# A helical minibinder against a small CPxCG-related zinc finger protein

The target, a small CPxCG-related zinc finger protein from Porphyromonadaceae: MRAHRPLNFSFAEKPVNCPACGKNSVVDVVYAPMDEATAEAVRQGKLIQGNEDPSAPHPCWGCTSCGTVFFCEE

The starting binder, 88 residues long: SRRRERKMRRFIDEVRANPNASPDELRAMMIKAVEFSMAMFKGDKELSEKRRRNVDLMREDEPDLDEMRRALRAAVDLLARRLAALAQ

This is the structural model for those sequences.
Amino acid sequence: MRAHRPLNFSFAEKPVNCPACGKNSVVDVVYAPMDEATAEAVRQGKLIQGNEDPSAPHPCWGCTSCGTVFFCEE
Amino acid sequence: SRRRERKMRRFIDEVRANPNASPDELRAMMIKAVEFSMAMFKGDKELSEKRRRNVDLMREDEPDLDEMRRALRAAVDLLARRLAALAQ
Repeated sequence: MRAHRPLNFSFAEKPVNCPACGKNSVVDVVYAPMDEATAEAVRQGKLIQGNEDPSAPHPCWGCTSCGTVFFCEE
Repeated sequence: SRRRERKMRRFIDEVRANPNASPDELRAMMIKAVEFSMAMFKGDKELSEKRRRNVDLMREDEPDLDEMRRALRAAVDLLARRLAALAQ
């Protein structure tokens, strides 16, 4: 039994409020190599750095308050 | 959109046709109920309450299956009422 079970929500558009915690803290996930401007945005909580590993899940957005991530509908 | 409304109607019908869904099916239905609530009825406070309850139950290590079924049913019934209001 796992102590935490991930929620795999998918949306056609970026949600304004996090469906898990309700807060207006949903930001984009970026997968490009990190330049200084992007690194600063991540440090400020304006972006989330995604995992570039091709075998890892690639969510489109995430909540900076609770850590829940959200996928794009295909 | 009318496409999303048709998808939501099919989802509501599927949930209602499977009242004894397995735990895995139940979780999948609860996820879809949250997704439709967010996509179609942003800012609806009553749906937000149902959404939060469903999310809380899905995050529990050992949720009570009967509570999960009741939470899903409450969300789905509210979605059905909101969908009917759009047709008027």

The site was mostly loop. It took in the target's N-terminal stretch from Met1 to Phe11, the segment from Pro15 to Cys21, and a patch from Cys66 to Thr68 that runs into a strand. The binder faced it with helices 2 and 3 and the loop after them.

All structures and outcomes here were computed, and none was confirmed by experiment. Each variant was made from the best design so far, the parent, and compared with it. Mutations always refer to the binder.

## Helix 2 and the target's phenylalanines

The first variant was p.Val34Arg/p.Arg51Tyr. Val34 lay against target Phe9, while Arg51 only grazed target Pro19. The pair was predicted to weaken binding, and no reliable pose emerged. A long, charged side chain may fit poorly in the valine's nonpolar spot, but neither mutation was tried alone.

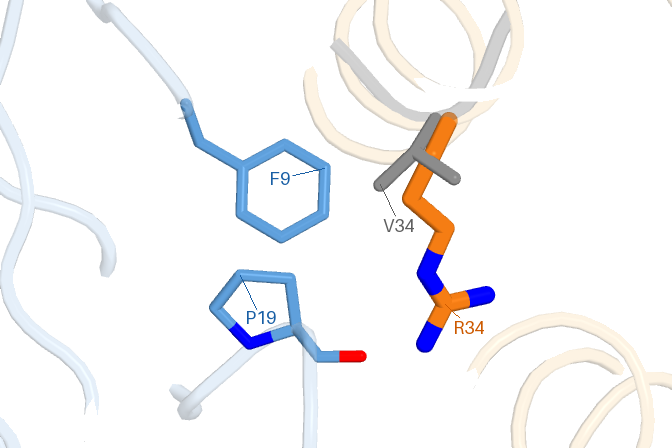
The p.Val34Arg site near target Phe9 and Pro19, with the variant laid onto the parent's pose, the old side chain gray, the new one orange and target residues blue. Each close-up shows one of several predicted models, with close polar atoms joined by dashes; the text follows the consensus of the predictions, so the two can differ.

In p.Glu35His, the mutated glutamate had rested on target Phe9, Ser10 and Phe11 and hydrogen-bonded to the Ser10 backbone. Predicted affinity fell. The complex could not be modelled with confidence, but a shorter, stiffer histidine plausibly cannot reproduce that bond.

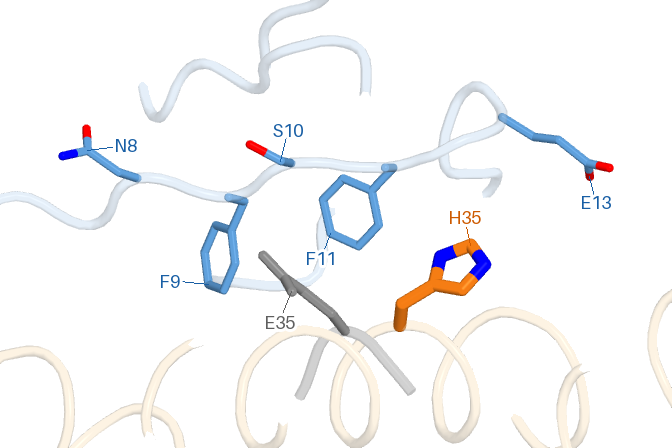
The p.Glu35His site with target Asn8, Phe9, Ser10, Phe11 and Glu13.

Next came p.Met38Tyr, at a methionine touching target Phe11 and Pro19. Predicted affinity rose sharply, and this variant became the parent. Tyrosine kept those contacts, reached target Pro15 and Asn17, and hydrogen-bonded to the backbone of Val16 and Asn17. Binder Val55 and Met58 also settled against target Phe9. The ring probably suits the phenylalanine and proline surfaces, while its hydroxyl satisfies exposed loop backbone.

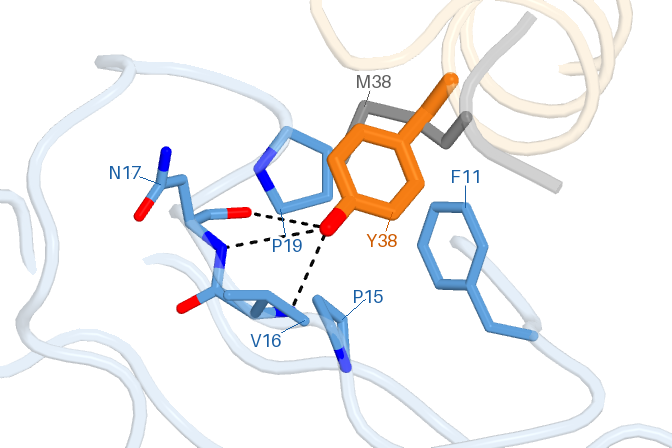
The p.Met38Tyr site with target Phe11, Pro15, Val16, Asn17 and Pro19.

The variant p.Glu35Gln/p.Tyr38Met altered both the glutamate bonded to target Ser10 and the tyrosine bonded to Val16 and Asn17. It was predicted to weaken binding greatly and gave no dependable pose. Losing the tyrosine could account for much of that, so the effect of glutamine remained unknown.

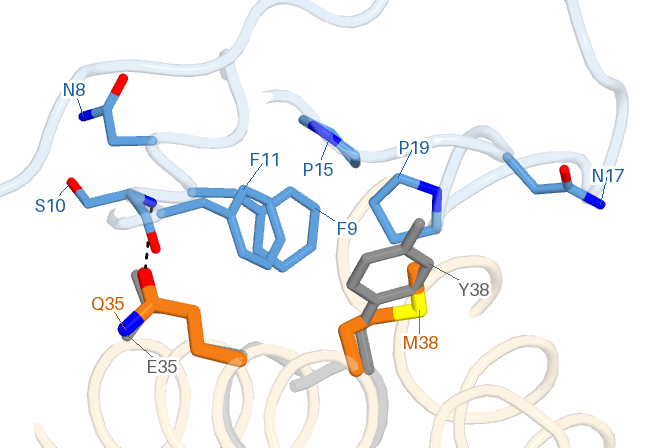
The p.Glu35Gln/p.Tyr38Met sites with target Phe9, Ser10, Phe11, Pro15, Asn17 and Pro19.

In p.Tyr38Met/p.Gly43Asp, the same reversion was paired with a mutation at a loop glycine that had no lasting target contact. Predicted affinity dropped steeply. Met38 touched only target Phe11 and Pro19, and Asp43 stayed clear of the target. Binder Arg27 regained a hydrogen bond to the target Pro6 backbone, but the lost tyrosine contacts probably mattered more.

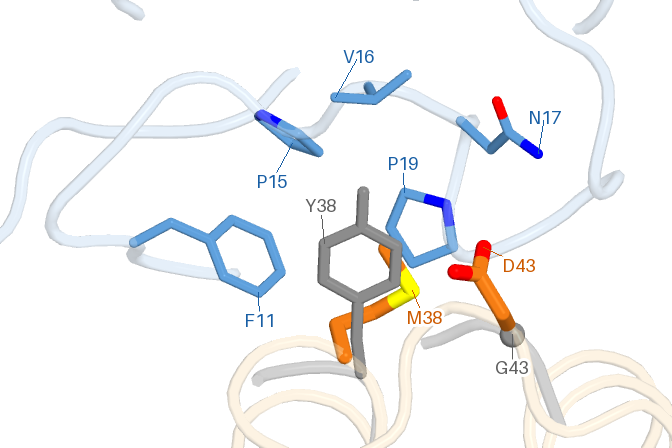
The p.Tyr38Met/p.Gly43Asp variant with target Phe11, Pro15, Val16, Asn17 and Pro19.

## The target's N-terminus and the binder's loops

At the start of helix 2, p.Pro23Leu/p.Arg27Asp replaced a proline that brushed target Arg5 and an arginine that lay against Arg5 and bonded to its backbone. This was predicted to strengthen binding, and both mutations were carried forward. Asp27 formed salt bridges with target Arg2 and Arg5, and Leu23 leaned on both. Target Arg2 also gained hydrogen bonds to the backbone of binder Met58 and Glu60, and contact with Pro63. Trading like charges for opposite ones is an attractive explanation, though the leucine may share the credit.

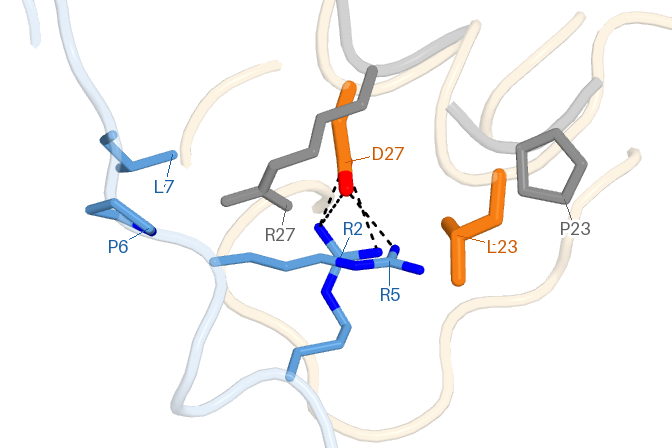
The p.Pro23Leu/p.Arg27Asp sites with target Arg2, Arg5, Pro6 and Leu7.

Both positions in p.Lys42Met/p.Asp61Glu were in loops. Lys42 had no persistent target contact, and Asp61 just reached target Met1 and Arg2. Predicted binding was much weaker, with no trustworthy pose. The parent's contacts offered no explanation.

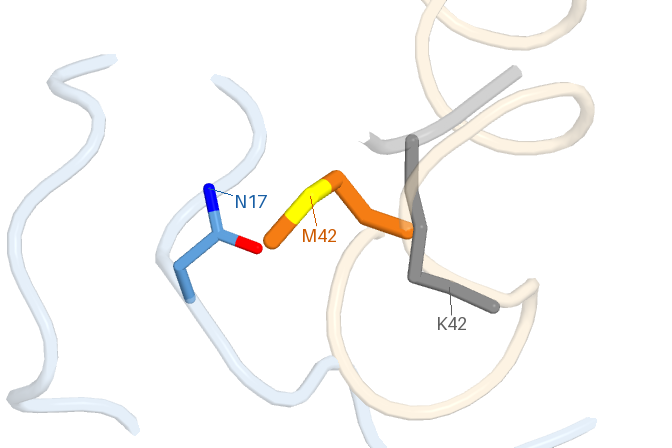
The p.Lys42Met site near target Asn17, with the variant laid onto the parent's pose.

## Helix 3 and its neighbours

In p.Asp56Glu/p.Arg59Leu, the aspartate had been clear of the target, whereas the arginine covered target Leu7 and hydrogen-bonded to Thr68. Predicted affinity was essentially unchanged, and the parent was kept. Leu59 held on to Leu7 without the Thr68 bond, and Glu56 made no contact. Binder Glu35 added contact with target Ser10, while hydrogen bonds from Tyr38 to target Asn17 and from Arg52 to target Cys21 disappeared, apparently at little net cost.

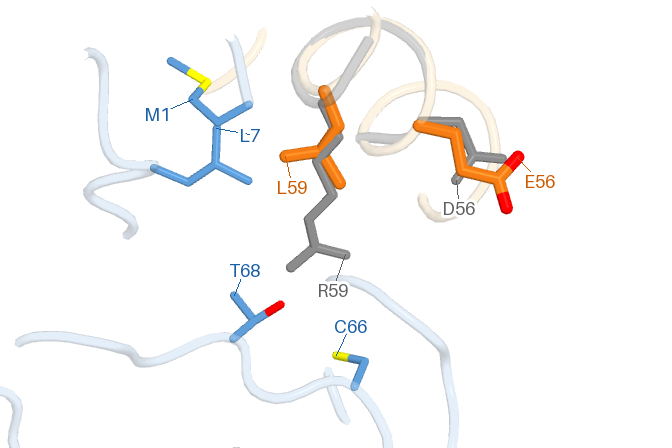
The p.Asp56Glu/p.Arg59Leu variant with target Met1, Leu7, Cys66 and Thr68.

The variant p.Arg59Leu/p.Asp61Glu changed that same arginine along with the aspartate skimming target Met1 and Arg2. Here predicted affinity fell a long way. The binder adopted a different pose, in which neither new residue kept hold of the target. Changing both may have unsettled how the end of helix 3 met the target's N-terminus.

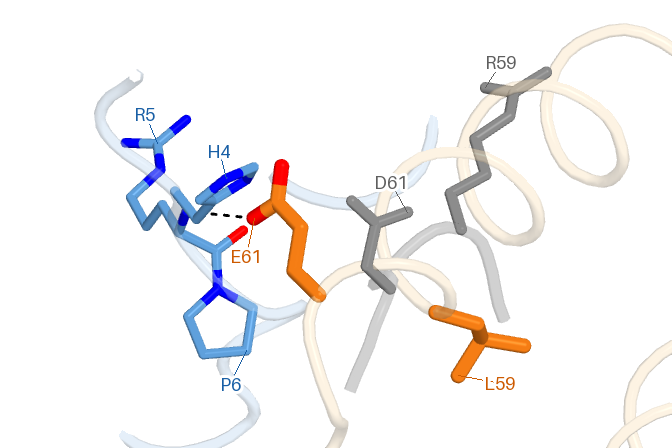
The p.Arg59Leu/p.Asp61Glu sites with target His4, Arg5 and Pro6, the parent laid onto the new pose.

With p.Tyr38Trp/p.Arg52Phe, the residues replaced were the tyrosine spanning target Phe11 and Pro15 to Pro19, and an arginine bonded to the target Cys21 backbone. The pair was predicted to weaken binding severely, and the binder could not be placed reliably. Tryptophan is bulkier and lacks the hydroxyl, and phenylalanine cannot make the arginine's bond, so either could have been responsible.

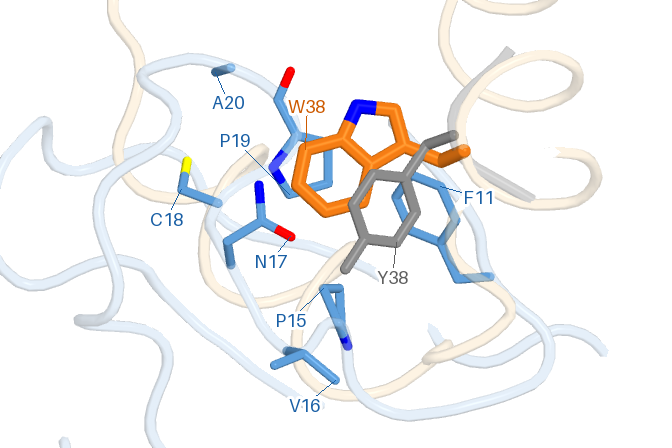
The p.Tyr38Trp site with target Phe11 and Pro15 through Ala20, the variant laid onto the parent's pose.

On its own, p.Asp61Glu lengthened the acid at the fringe of target Met1 and Arg2. It made no appreciable difference to predicted binding and was not retained. Glu61 only brushed Arg2, and binder Arg52 lost its bond to target Cys21, which suggested that this bond was dispensable.

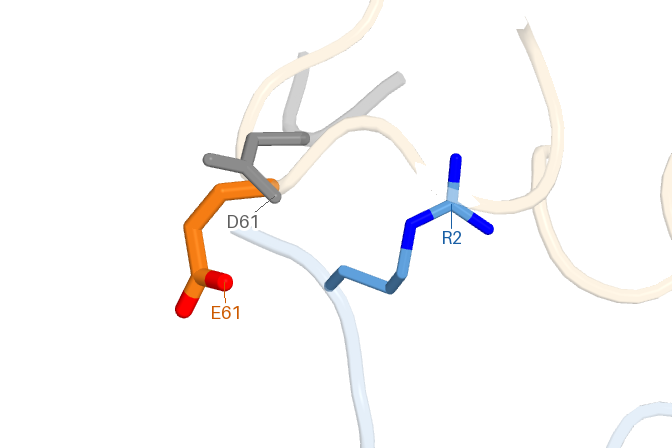
The p.Asp61Glu site with target Arg2.

The single mutation p.Arg59Leu removed the arginine contacting target Leu7 and Thr68. Predicted affinity held level, so the parent stayed. Leucine still covered Leu7, implying that the Thr68 bond added little here. Thus p.Arg59Leu and p.Asp61Glu were each tolerated in the predictions, although their combination was not.

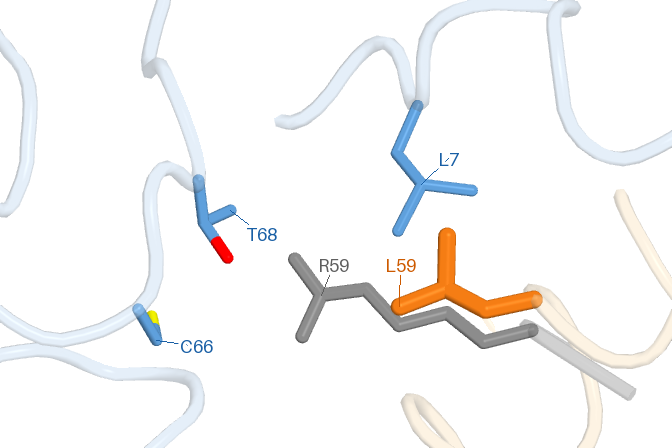
The p.Arg59Leu site with target Leu7, Cys66 and Thr68.

In p.Asp56Glu/p.Asp61Glu, both aspartates were lengthened, one out of contact and the other at the edge of target Met1 and Arg2. Predicted affinity rose, making this the new parent. Glu61 formed a backbone-to-backbone hydrogen bond with target Arg2, and binder Glu62 met target Met1. Glu56 still touched nothing on the target. Since p.Asp61Glu alone had been neutral, Glu56 may have helped indirectly, perhaps because glutamate favors a helix more than aspartate does.

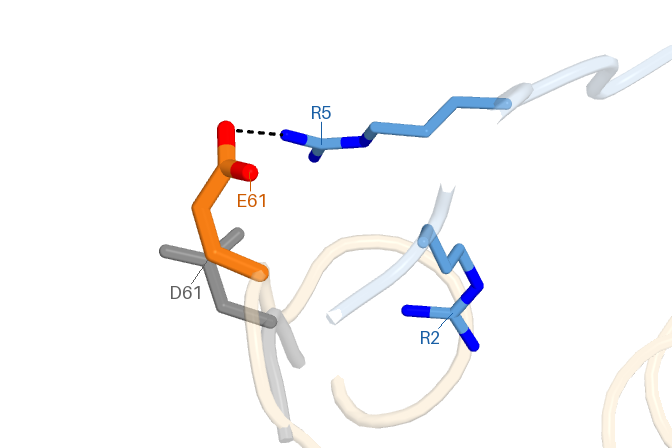
The p.Asp61Glu site in the double variant, with target Arg2 and Arg5.

The charge reversal p.Glu60Lys fell on a loop residue whose backbone bonded to target Arg2. Predicted binding scarcely moved, and the mutation was left behind. Lys60 made the same bond, as expected for a contact that does not use the side chain.

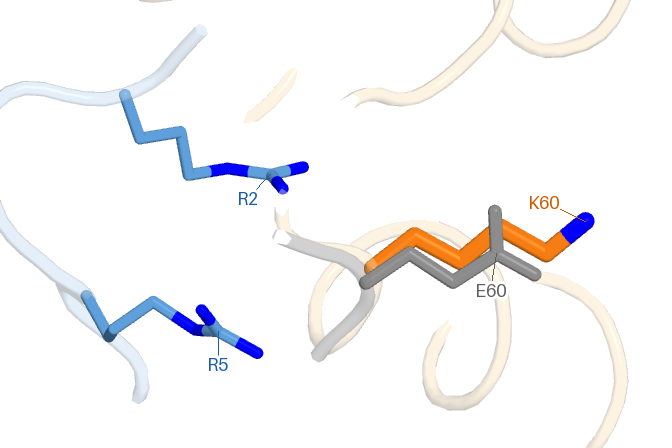
The p.Glu60Lys site with target Arg2 and Arg5.

The variant p.Ala17Arg/p.Arg59Leu combined a helix 1 position out of contact with the arginine on target Leu7 and Thr68. It was predicted to weaken binding. Arg17 stayed off the target and Leu59 remained on Leu7. Binder Tyr38 lost its bonds to target Asn17, while Arg52 gained a backbone bond to target Ala20. The Asn17 bonds had been lost before without penalty, so the contacts did not clearly explain the decline.

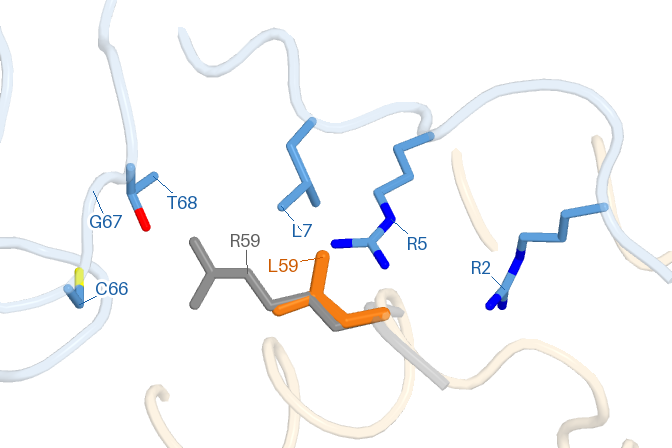
The p.Arg59Leu site with target Arg2, Arg5, Leu7, Cys66, Gly67 and Thr68.

The mutation p.Val55Ala trimmed a valine lying against target Phe9 and Ala20. Predicted affinity fell markedly. Alanine lost Phe9 and made only glancing contact with target Leu7 and Ala20. New contacts from binder Val34 to target Pro19 and from Arg52 to target Ala20 did not compensate. The valine's branched side chain probably filled a space that a methyl group could not.

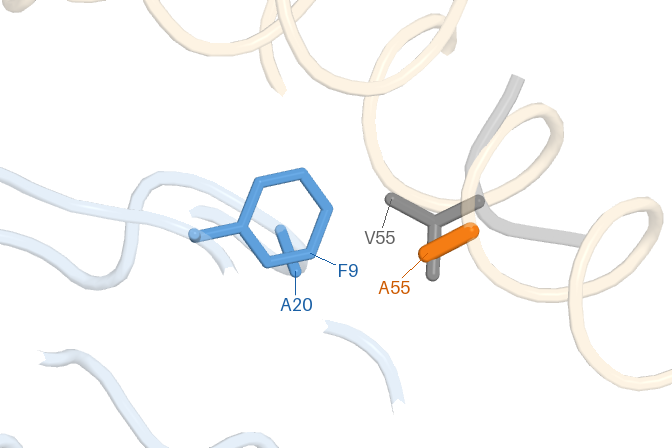
The p.Val55Ala site with target Phe9 and Ala20.

## The assembled interface

The best design carried p.Pro23Leu/p.Arg27Asp/p.Met38Tyr/p.Asp56Glu/p.Asp61Glu. Its interface was modelled with confidence, and its predicted binding was far stronger than that of the starting binder.

Its sequence: SRRRERKMRRFIDEVRANPNASLDELDAMMIKAVEFSYAMFKGDKELSEKRRRNVELMREEEPDLDEMRRALRAAVDLLARRLAALAQ

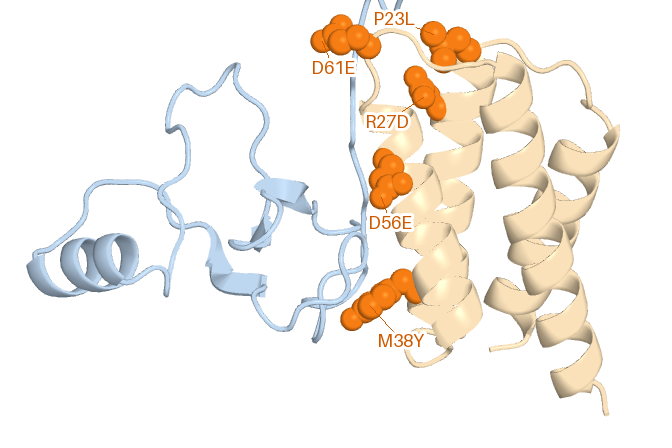
The final complex, with the target pale blue, the binder pale orange and side chains that differ from the start as orange spheres.

The predictions favored a nonpolar surface around target Phe9, supplied by binder Ile31, Val34, Val55 and Met58, with more bulk than alanine at 55. They favored glutamate at 35, bonded to the target Ser10 backbone. Most clearly, they favored tyrosine at 38, with a ring for target Phe11, Pro15 and Pro19 and a hydroxyl for the loop around Asn17.

At the target's basic N-terminus, the preferred pair was leucine at 23 and aspartate at 27, both meeting Arg2 in the final model. The binder backbone at 57, 58, 60 and 61 also held that arginine. Glutamates at 56 and 61 were favored together, position 60 accepted either charge, and 59 accepted arginine or leucine in some backgrounds.

The predictions argued against histidine at 35, methionine at 38, alanine at 55, and pairing Leu59 with Glu61. Arginine at 34 and tryptophan at 38 also looked unfavorable, though each was seen only alongside another mutation.